Client: A helical tyrosine, with a lysine beside it, stands out in this site on a STAS/SEC14 domain-containing protein from Flavobacteriaceae. How does my nanobody meet it?

The target is: MIHSVYNEELKILETQFKDDVSMHDIVGYLKSFQEKTSYPRQLRTMVDARDATFSFSYKALKSFNKVKTESLKCYTIVVSAVVINSPATAAISTLYGAIARNKKYKYKVFSTHEAAVSWLEGFEFLDE

The starting nanobody is: QVQLQESGGGLVQAGGSLRLSCAASGSNIELLAVDWDRQAPGKQRELVATIIFRRFTEYADSVKGRFTISRDNAKNTVYLQMNSLKPEDTAVYYCNAFIRDRGGDVDEYWGQGTQVTVSS

The predicted pose of the binder on its target:
């Protein structure tokens, strides 16, 4: 299951991946950014995936990046932290960061919620 | 311009060993993740072993303890050491890889396959 709440106090979109998470669940999550007109166009987002299991190959990462890129076209910049707690998911998440690197998307992997929040809060957007 | 080439297949007696190689050619490239898959006649292709970066490896249950995946980053080559081979290991073995090119782009590449035959 995937659940998102925008934390107004922190100015961070907080998402939890919990239990069995399918490719379809992730694609739906990524597409939702295109539909949400209320999210800031300079977006800080965090995914906590520590309680999730995934039923798909890491080869899906390339497809996820294609959907993400299309869905984020209306955003100026997105800064994304992911919180994970296993060597397997750490390696796969780091590989995703290499695949997904571009000027509008900043991505980093963390082992704790606190470290992820600290990094997101410390990231300075360029003012327009 | 990036190509993957498998080698090291052949005929071997049950209980024997083979070492497969998957070499990436190209200028200023980096191997990020490599799989070995295999496909026996009349069967679906199956994942045999994975190496992501230098740190994470995973194996199919049917080969765990007998096969070892490793890499030599200087040669852009990944190896599959196959020990205690069984007739059931007979298949075409394929490597595929996520490779970062000179421009920093990451894409997926496939080799042509190498035949492994294990006789009784």
């Amino acid at each position: 299951m995937i659940h998102s709440v925008y934390n107004e106090e922190l100015k961070i979109l907080e998402t939890q991946f919990k239990d069995d998470v399918s490719m379809h669940d992730i694609v739906g999550y990524l597409k939702s950014f295109q539909e949400k007109t209320s999210y800031p166009r300079q977006l800080r987002t965090m995914v906590d995936a520590r309680d999730a299991t995934f039923s798909f190959s890491y080869k899906a990462l390339k497809s996820f990046n294609k959907v993400k890129t299309e869905s984020l076209k209306c955003y100026t910049i997105v800064v994304s932290a992911v919180v994970i707690n296993s060597p397997a998911t750490a390696a796969i998440s780091t590989l995703y960061g290499a695949i997904a690197r571009n000027k509008k998307y900043k991505y980093k992997v963390f082992s704790t919620h606190e470290a992820a929040v600290s990094w997101l809060e410390g990231f300075e957007f360029l003012d327009e | 311009q990036v190509q993957l080439q498998e080698s090291g297949g052949g005929l071997v007696q049950a209980g024997g060993s083979l070492r497969l190689s998957c070499a990436a050619s190209g200028s200023n490239i980096e191997l990020l993740a490599v799989d070995w898959d295999r496909q026996a006649p009349g069967k679906q292709r199956e994942l045999v072993a994975t190496i992501i970066f230098r740190r994470f490896t995973e194996y199919a249950d049917s080969v765990k303890g007998r096969f070892t995946i490793s890499r030599d980053n200087a040669k852009n080559t990944v190896y599959l050491q196959m020990n205690s081979l069984k007739p059931e290991d007979t298949a075409v073995y394929y490597c595929n890889a996520f490779i970062r090119d000179r421009g920093g782009d990451v894409d997926e590449y496939w080799g042509q396959g190498t035949q492994v035959t294990v006789s009784s």

Consultant: All structures and binding effects here are model predictions, so experiments might show something different. Numbering runs sequentially along each chain, with no antibody scheme.

That tyrosine is target Tyr58, surrounded by binder Ala33, Asp35, Thr50, Ile52 and Phe98. Target Lys59 and Lys62 form salt bridges with binder Asp35 and Asp107, respectively. The binder's three loops, CDR1 to CDR3, also cover a largely nonpolar helical face that includes target Ala91, Leu95 and Ile99.

Client: Is it correct to say that L32F with D107W outperforms the start, our template?

Consultant: Incorrect; it is predicted to underperform badly. In the template, CDR1 Leu32 rests on target Leu95 and CDR3 Asp107 pairs with target Lys62. Added bulk and a lost charge may both hurt, but the design has no reliable pose to inspect.

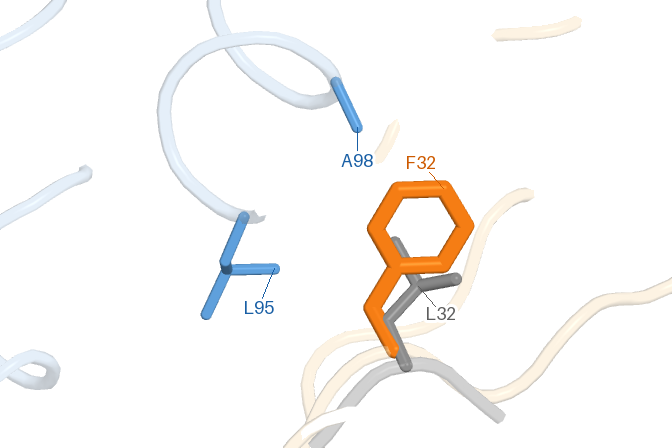
L32F beside target Leu95 and Ala98, with the old side chain gray, the new one orange and target residues blue. Throughout, dashed lines are the polar contacts of just the one model drawn; the discussion ignores those that don't recur across predictions.

Client: Describe the binding consequence of V106L with D107Y.

Consultant: Decline, and a large predicted one. CDR3 Val106 normally touches target Ala98 and Ile99, whereas this design finds no convincing placement. Removing binder Asp107's salt bridge is again a suspect, though the longer leucine could contribute.

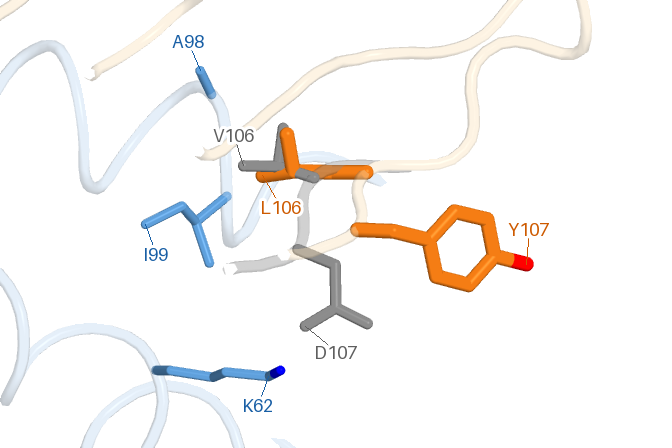
V106L and D107Y near target Lys62, Ala98 and Ile99.

Client: Is the design with A33I and V106T a stronger binder than the template?

Consultant: No, it is modelled as far weaker, with its position uncertain. CDR1 Ala33 lies against target Tyr58, where isoleucine may not fit. Threonine keeps binder Val106's shape but would bring a hydroxyl to a nonpolar patch.

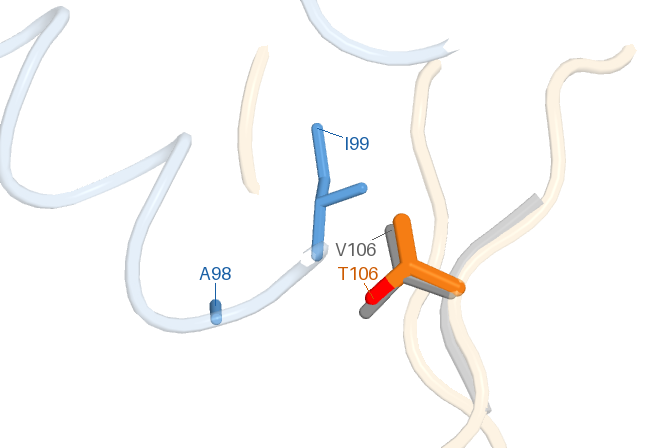
V106T, laid onto the template's pose, near target Ala98 and Ile99.

Client: Predict the direction in which L32K, A33V and D35E shift affinity.

Consultant: Downward; predicted affinity drops sharply. In the template, Asp35 hydrogen-bonds to target Tyr58 and pairs with target Lys59. Glutamate keeps the charge but reaches farther, while the other CDR1 substitutions add charge near target Leu95 and bulk near Tyr58. With no dependable pose, I cannot separate these effects.

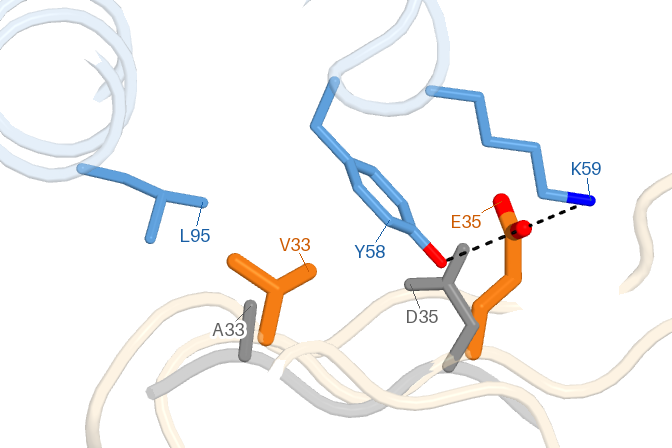
D35E and A33V with target Tyr58, Lys59 and Leu95.

Client: True or false: A33W, F53Y and N96Q together change binding very little.

Consultant: False; computed binding deteriorates greatly, and no clear complex emerges. The template's CDR2 Phe53 covers target Thr94 and Leu95, and its CDR3 Asn96 hydrogen-bonds to target Lys59. Either could be disturbed, but tryptophan in place of the small Ala33 seems the likeliest clash.

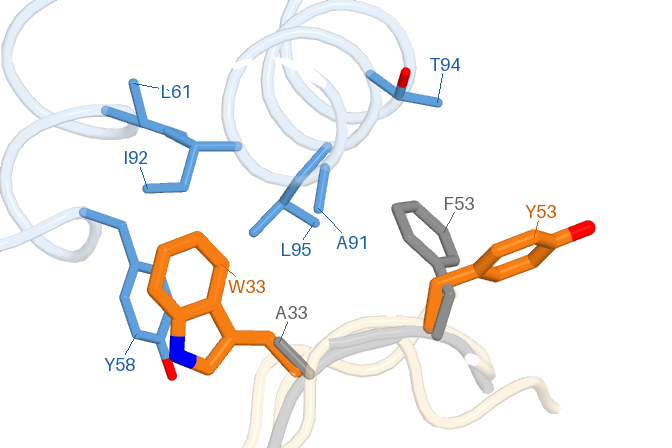
A33W and F53Y, laid onto the template's pose, near target Tyr58, Thr94 and Leu95.

Client: Is it correct that F56Y with E58N outperforms the template?

Consultant: Correct; it is predicted to bind better. In CDR2, the ring at position 56 touches target Ala88 before and after, and neither glutamate nor asparagine at binder position 58 holds a consistent contact. The pair adds a hydroxyl and removes a charge, but these contacts do not explain the gain. Both substitutions enter the template.

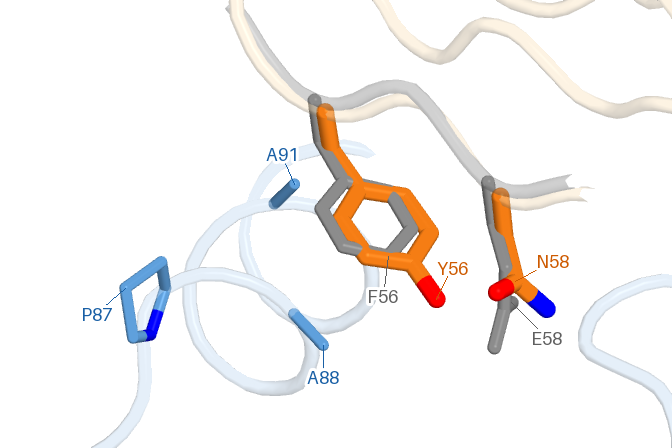
F56Y and E58N with target Pro87, Ala88 and Ala91.

Client: Give me a verdict on the effect of V34A, F98L and V106I.

Consultant: Improvement, in the prediction, so all three carry forward. In CDR3, Phe98 contacts target Tyr58, Lys59 and Ile99, while Leu98 contacts Tyr58 and Leu95. Ile106 keeps target Ala98 but leaves Ile99, and CDR1 position 34 only grazes target Tyr58 either way.

Binder Asp35 and Thr50 switch a hydrogen bond and a packing contact, respectively, from target Tyr58 to Ser57, which framework Leu47 now meets too. Binder Asn96 loses its hydrogen bond to target Lys59. Perhaps the smaller leucine lets the nanobody settle differently, though no substitution is isolated.

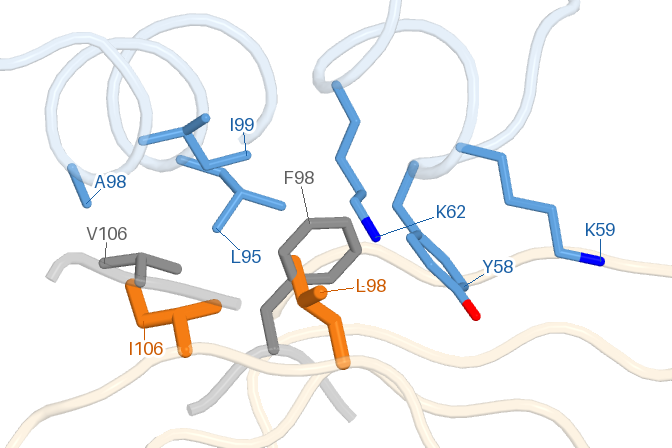
F98L and V106I among target Tyr58, Leu95, Ala98 and Ile99.

Client: Do L98V and I106V make a stronger binder than this template?

Consultant: No, a much weaker one is predicted. Binder Val98 keeps target Tyr58 but loses Leu95, and Val106 trades target Ala98 for Ile99. Binder Asp35, Leu47 and Thr50 all let go of target Ser57, although contacts appear at Tyr58 and Ala91. Since earlier templates tolerate Val106, I suspect valine is too short at position 98.

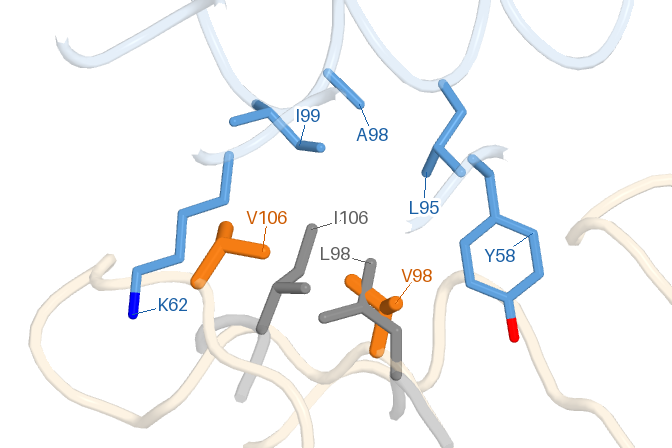
L98V and I106V among target Tyr58, Leu95, Ala98 and Ile99.

Client: Which way do D35H, T50V and R100Y move affinity?

Consultant: Downward; a steep drop is expected, with no trustworthy pose. Histidine would give up Asp35's negative charge beside target Lys59, a plausible cause. Valine also removes a hydroxyl where CDR2 Thr50 meets target Ser57, while CDR3 Arg100 only brushes target Ala98 to begin with.

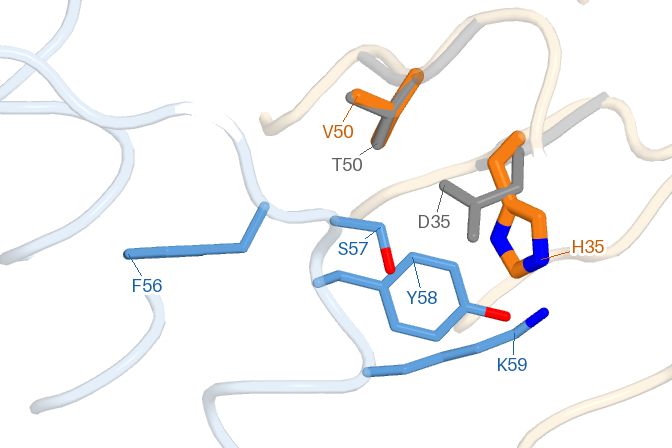
D35H and T50V, laid onto the template's pose, near target Ser57, Tyr58 and Lys59.

Client: True or false: A33Q, N96M and E108D leave binding much as it is.

Consultant: False; predicted binding deteriorates severely, and the docking is unresolved. The template's CDR3 Glu108 hydrogen-bonds to target Tyr58 and forms a salt bridge with Lys62, which the shorter aspartate may struggle to reach. Glutamine could also crowd Tyr58, and methionine replaces a polar neighbour of target Lys59.

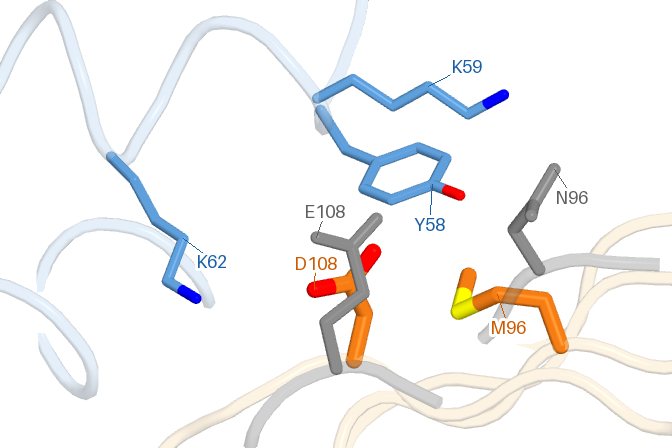
E108D and N96M beside target Tyr58, Lys59 and Lys62.

Client: Would it be correct to say that T50N, R55Q and Y56M outperform the template?

Consultant: Incorrect; this CDR2 design is computed to fall far short. In the current template, Tyr56 hydrogen-bonds to the backbone of target Phe54 and Phe56. Methionine lies against target Ala88, Ala91 and Ile92 but lacks those bonds. Binder position 50 also leaves target Ser57, and position 55 leaves target Pro87. Polar contacts gained at target Tyr58, Lys59 and Lys62 apparently cannot compensate.

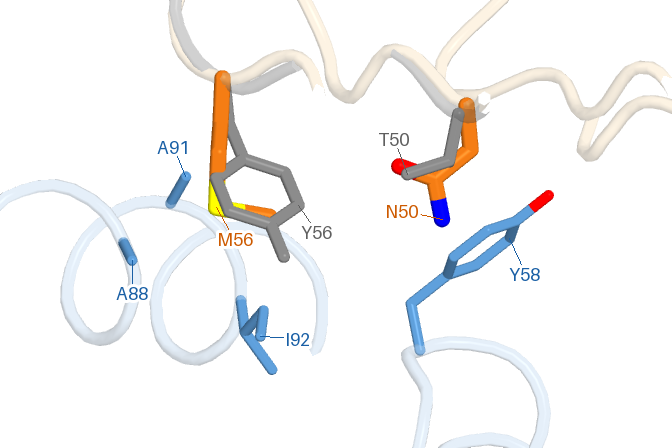
Y56M and T50N near target Tyr58, Ala88 and Ile92, with the template laid onto the new pose.

Client: What follows from A33Q with R55N?

Consultant: Decline, predicted to be large. In the template, Ala33 touches target Tyr58 and Arg55 touches target Pro87; the new design cannot be placed with confidence. Every enlargement of Ala33 so far shares that fate, suggesting a tight space, although each comes with other substitutions.

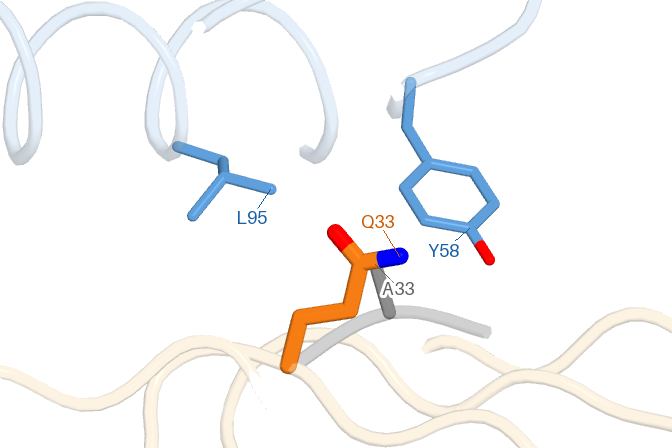
A33Q beside target Tyr58 and Leu95.

Client: Is the design with F53Y and R55A a stronger binder?

Consultant: Yes, it is predicted to be stronger, and it becomes the template. Binder Tyr53 covers target Ala91, Thr94 and Leu95 just as phenylalanine does, and Ala55 still meets target Pro87. Trimming a flexible, charged arginine might help, but the unchanged contacts leave the cause open.

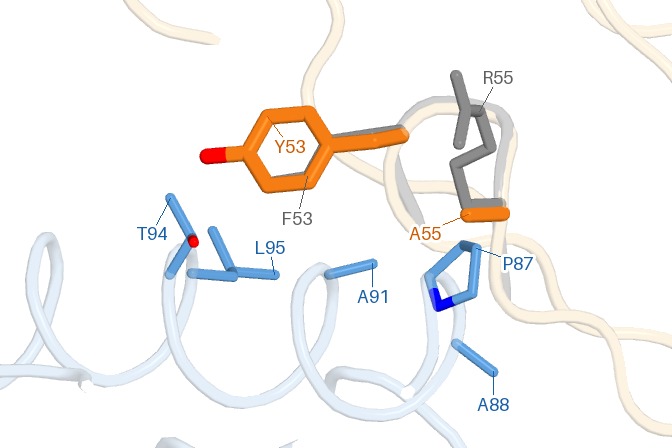
F53Y and R55A along target Pro87, Ala91, Thr94 and Leu95.

Client: In which direction do L32R and E108T shift affinity?

Consultant: Neither; expected affinity is about the same, so the template stays. Binder Arg32 keeps leucine's contact with target Leu95, perhaps through its hydrocarbon stem. Thr108 leaves target Tyr58 and replaces the Lys62 salt bridge with a hydrogen bond. New hydrogen bonds from binder Thr50 and Asn96 to target Tyr58, and from Asn96 to target Lys59, may offset that.

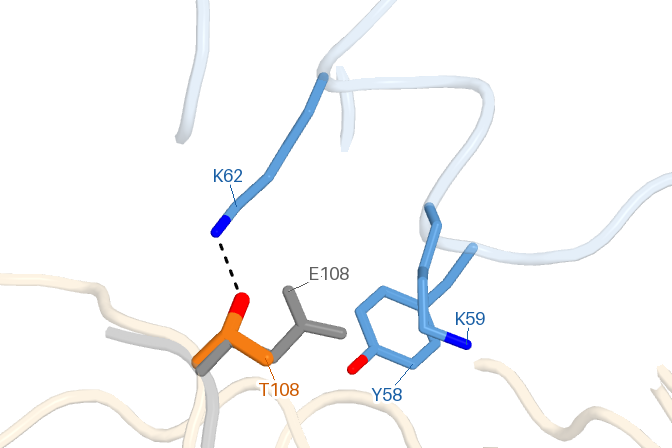
E108T beside target Tyr58, Lys59 and Lys62.

Client: True or false: A34Y with Y56F makes little difference to binding.

Consultant: False; modelled binding deteriorates greatly. Phenylalanine retains packing against target Phe54, Ala88 and Ile92, but has no hydroxyl to bond with the target backbone. Binder Tyr34 hardly reaches the target, so any harm from its bulk may arise within the nanobody.

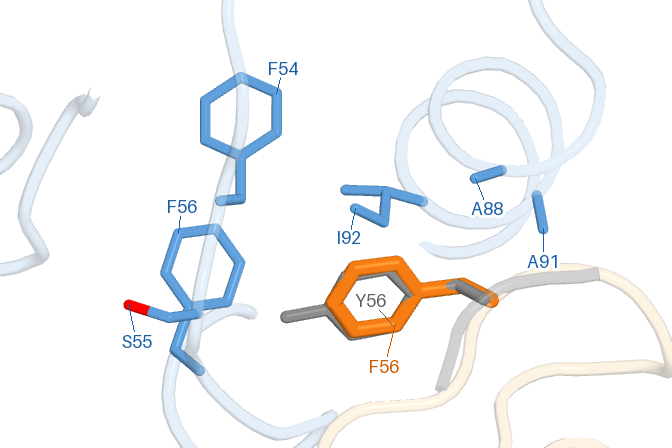
Y56F among target Phe54, Phe56, Ala88 and Ile92.

Client: Is it correct that Y56F paired with L98M outperforms the template?

Consultant: Incorrect; it is predicted to underperform, though less severely. Binder Met98 keeps target Tyr58 and Leu95 while exchanging Ile99 for Lys62. The same backbone hydrogen bonds vanish again, which points to the Tyr56 hydroxyl without isolating it.

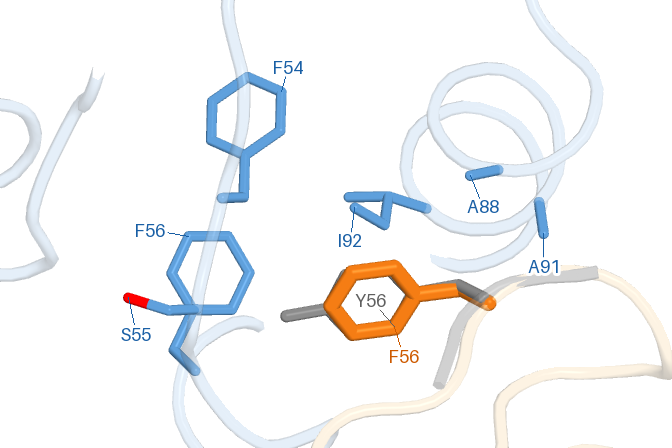
Y56F with target Phe54, Ser55, Phe56 and Ile92.

Client: Describe the consequence of Y53G with N58S.

Consultant: None; predicted binding is about level, and the template is kept. Binder Ser58 preserves asparagine's hydrogen bond to the backbone of target Ser55, and binder Tyr56 gains one there. Gly53 gives up target Ala91, Thr94 and Leu95, so that packing is either dispensable or compensated.

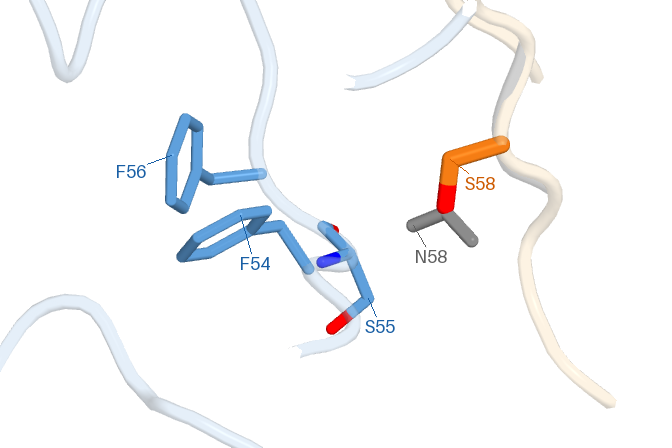
N58S beside target Phe54, Ser55 and Phe56.

Client: Which design is best overall?

Consultant: The one carrying V34A, F53Y, R55A, F56Y, E58N, F98L and V106I. It is predicted to bind far better than the start, with a confidently modelled interface.

Its sequence is: QVQLQESGGGLVQAGGSLRLSCAASGSNIELLAADWDRQAPGKQRELVATIIYRAYTNYADSVKGRFTISRDNAKNTVYLQMNSLKPEDTAVYYCNALIRDRGGDIDEYWGQGTQVTVSS

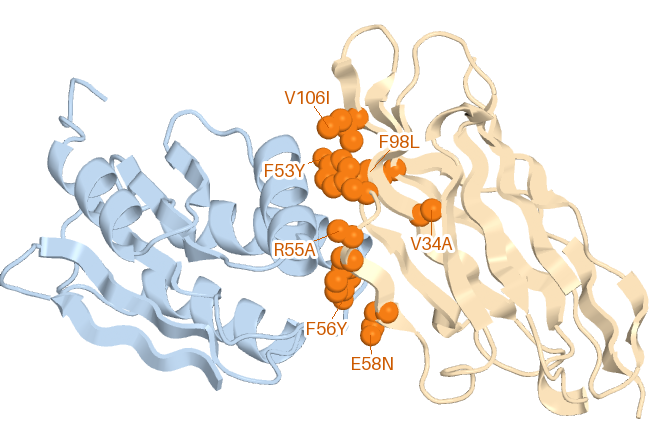
The whole final complex, with the target pale blue, the binder pale orange and side chains that differ from the start as orange spheres.

Client: What does this target want from a binder?

Consultant: The substitutions come in groups, so these preferences are inferred. Around target Tyr58, the predictions favor a small Ala33, with Ile52 and Leu98 spanning from that ring to target Leu95. Binder Ile106 extends the nonpolar cover to target Ala98.

They also favor acidic partners for the target's lysines: binder Asp35 and framework Asp37 for Lys59, and binder Glu108 for Lys62. At the target loop from Phe54 to Ser57, they favor binder Tyr56, whose ring packs while its hydroxyl bonds to backbone, along with a small polar residue at binder position 58 and Leu47 and Thr50 against target Ser57.

Binder positions 32, 53 and 108 allow some variety in particular combinations. The predictions argue against enlarging Ala33, replacing Asp35, shortening Leu98 to valine, leaving target Lys62 without a polar partner, or stripping the hydroxyl from binder Tyr56.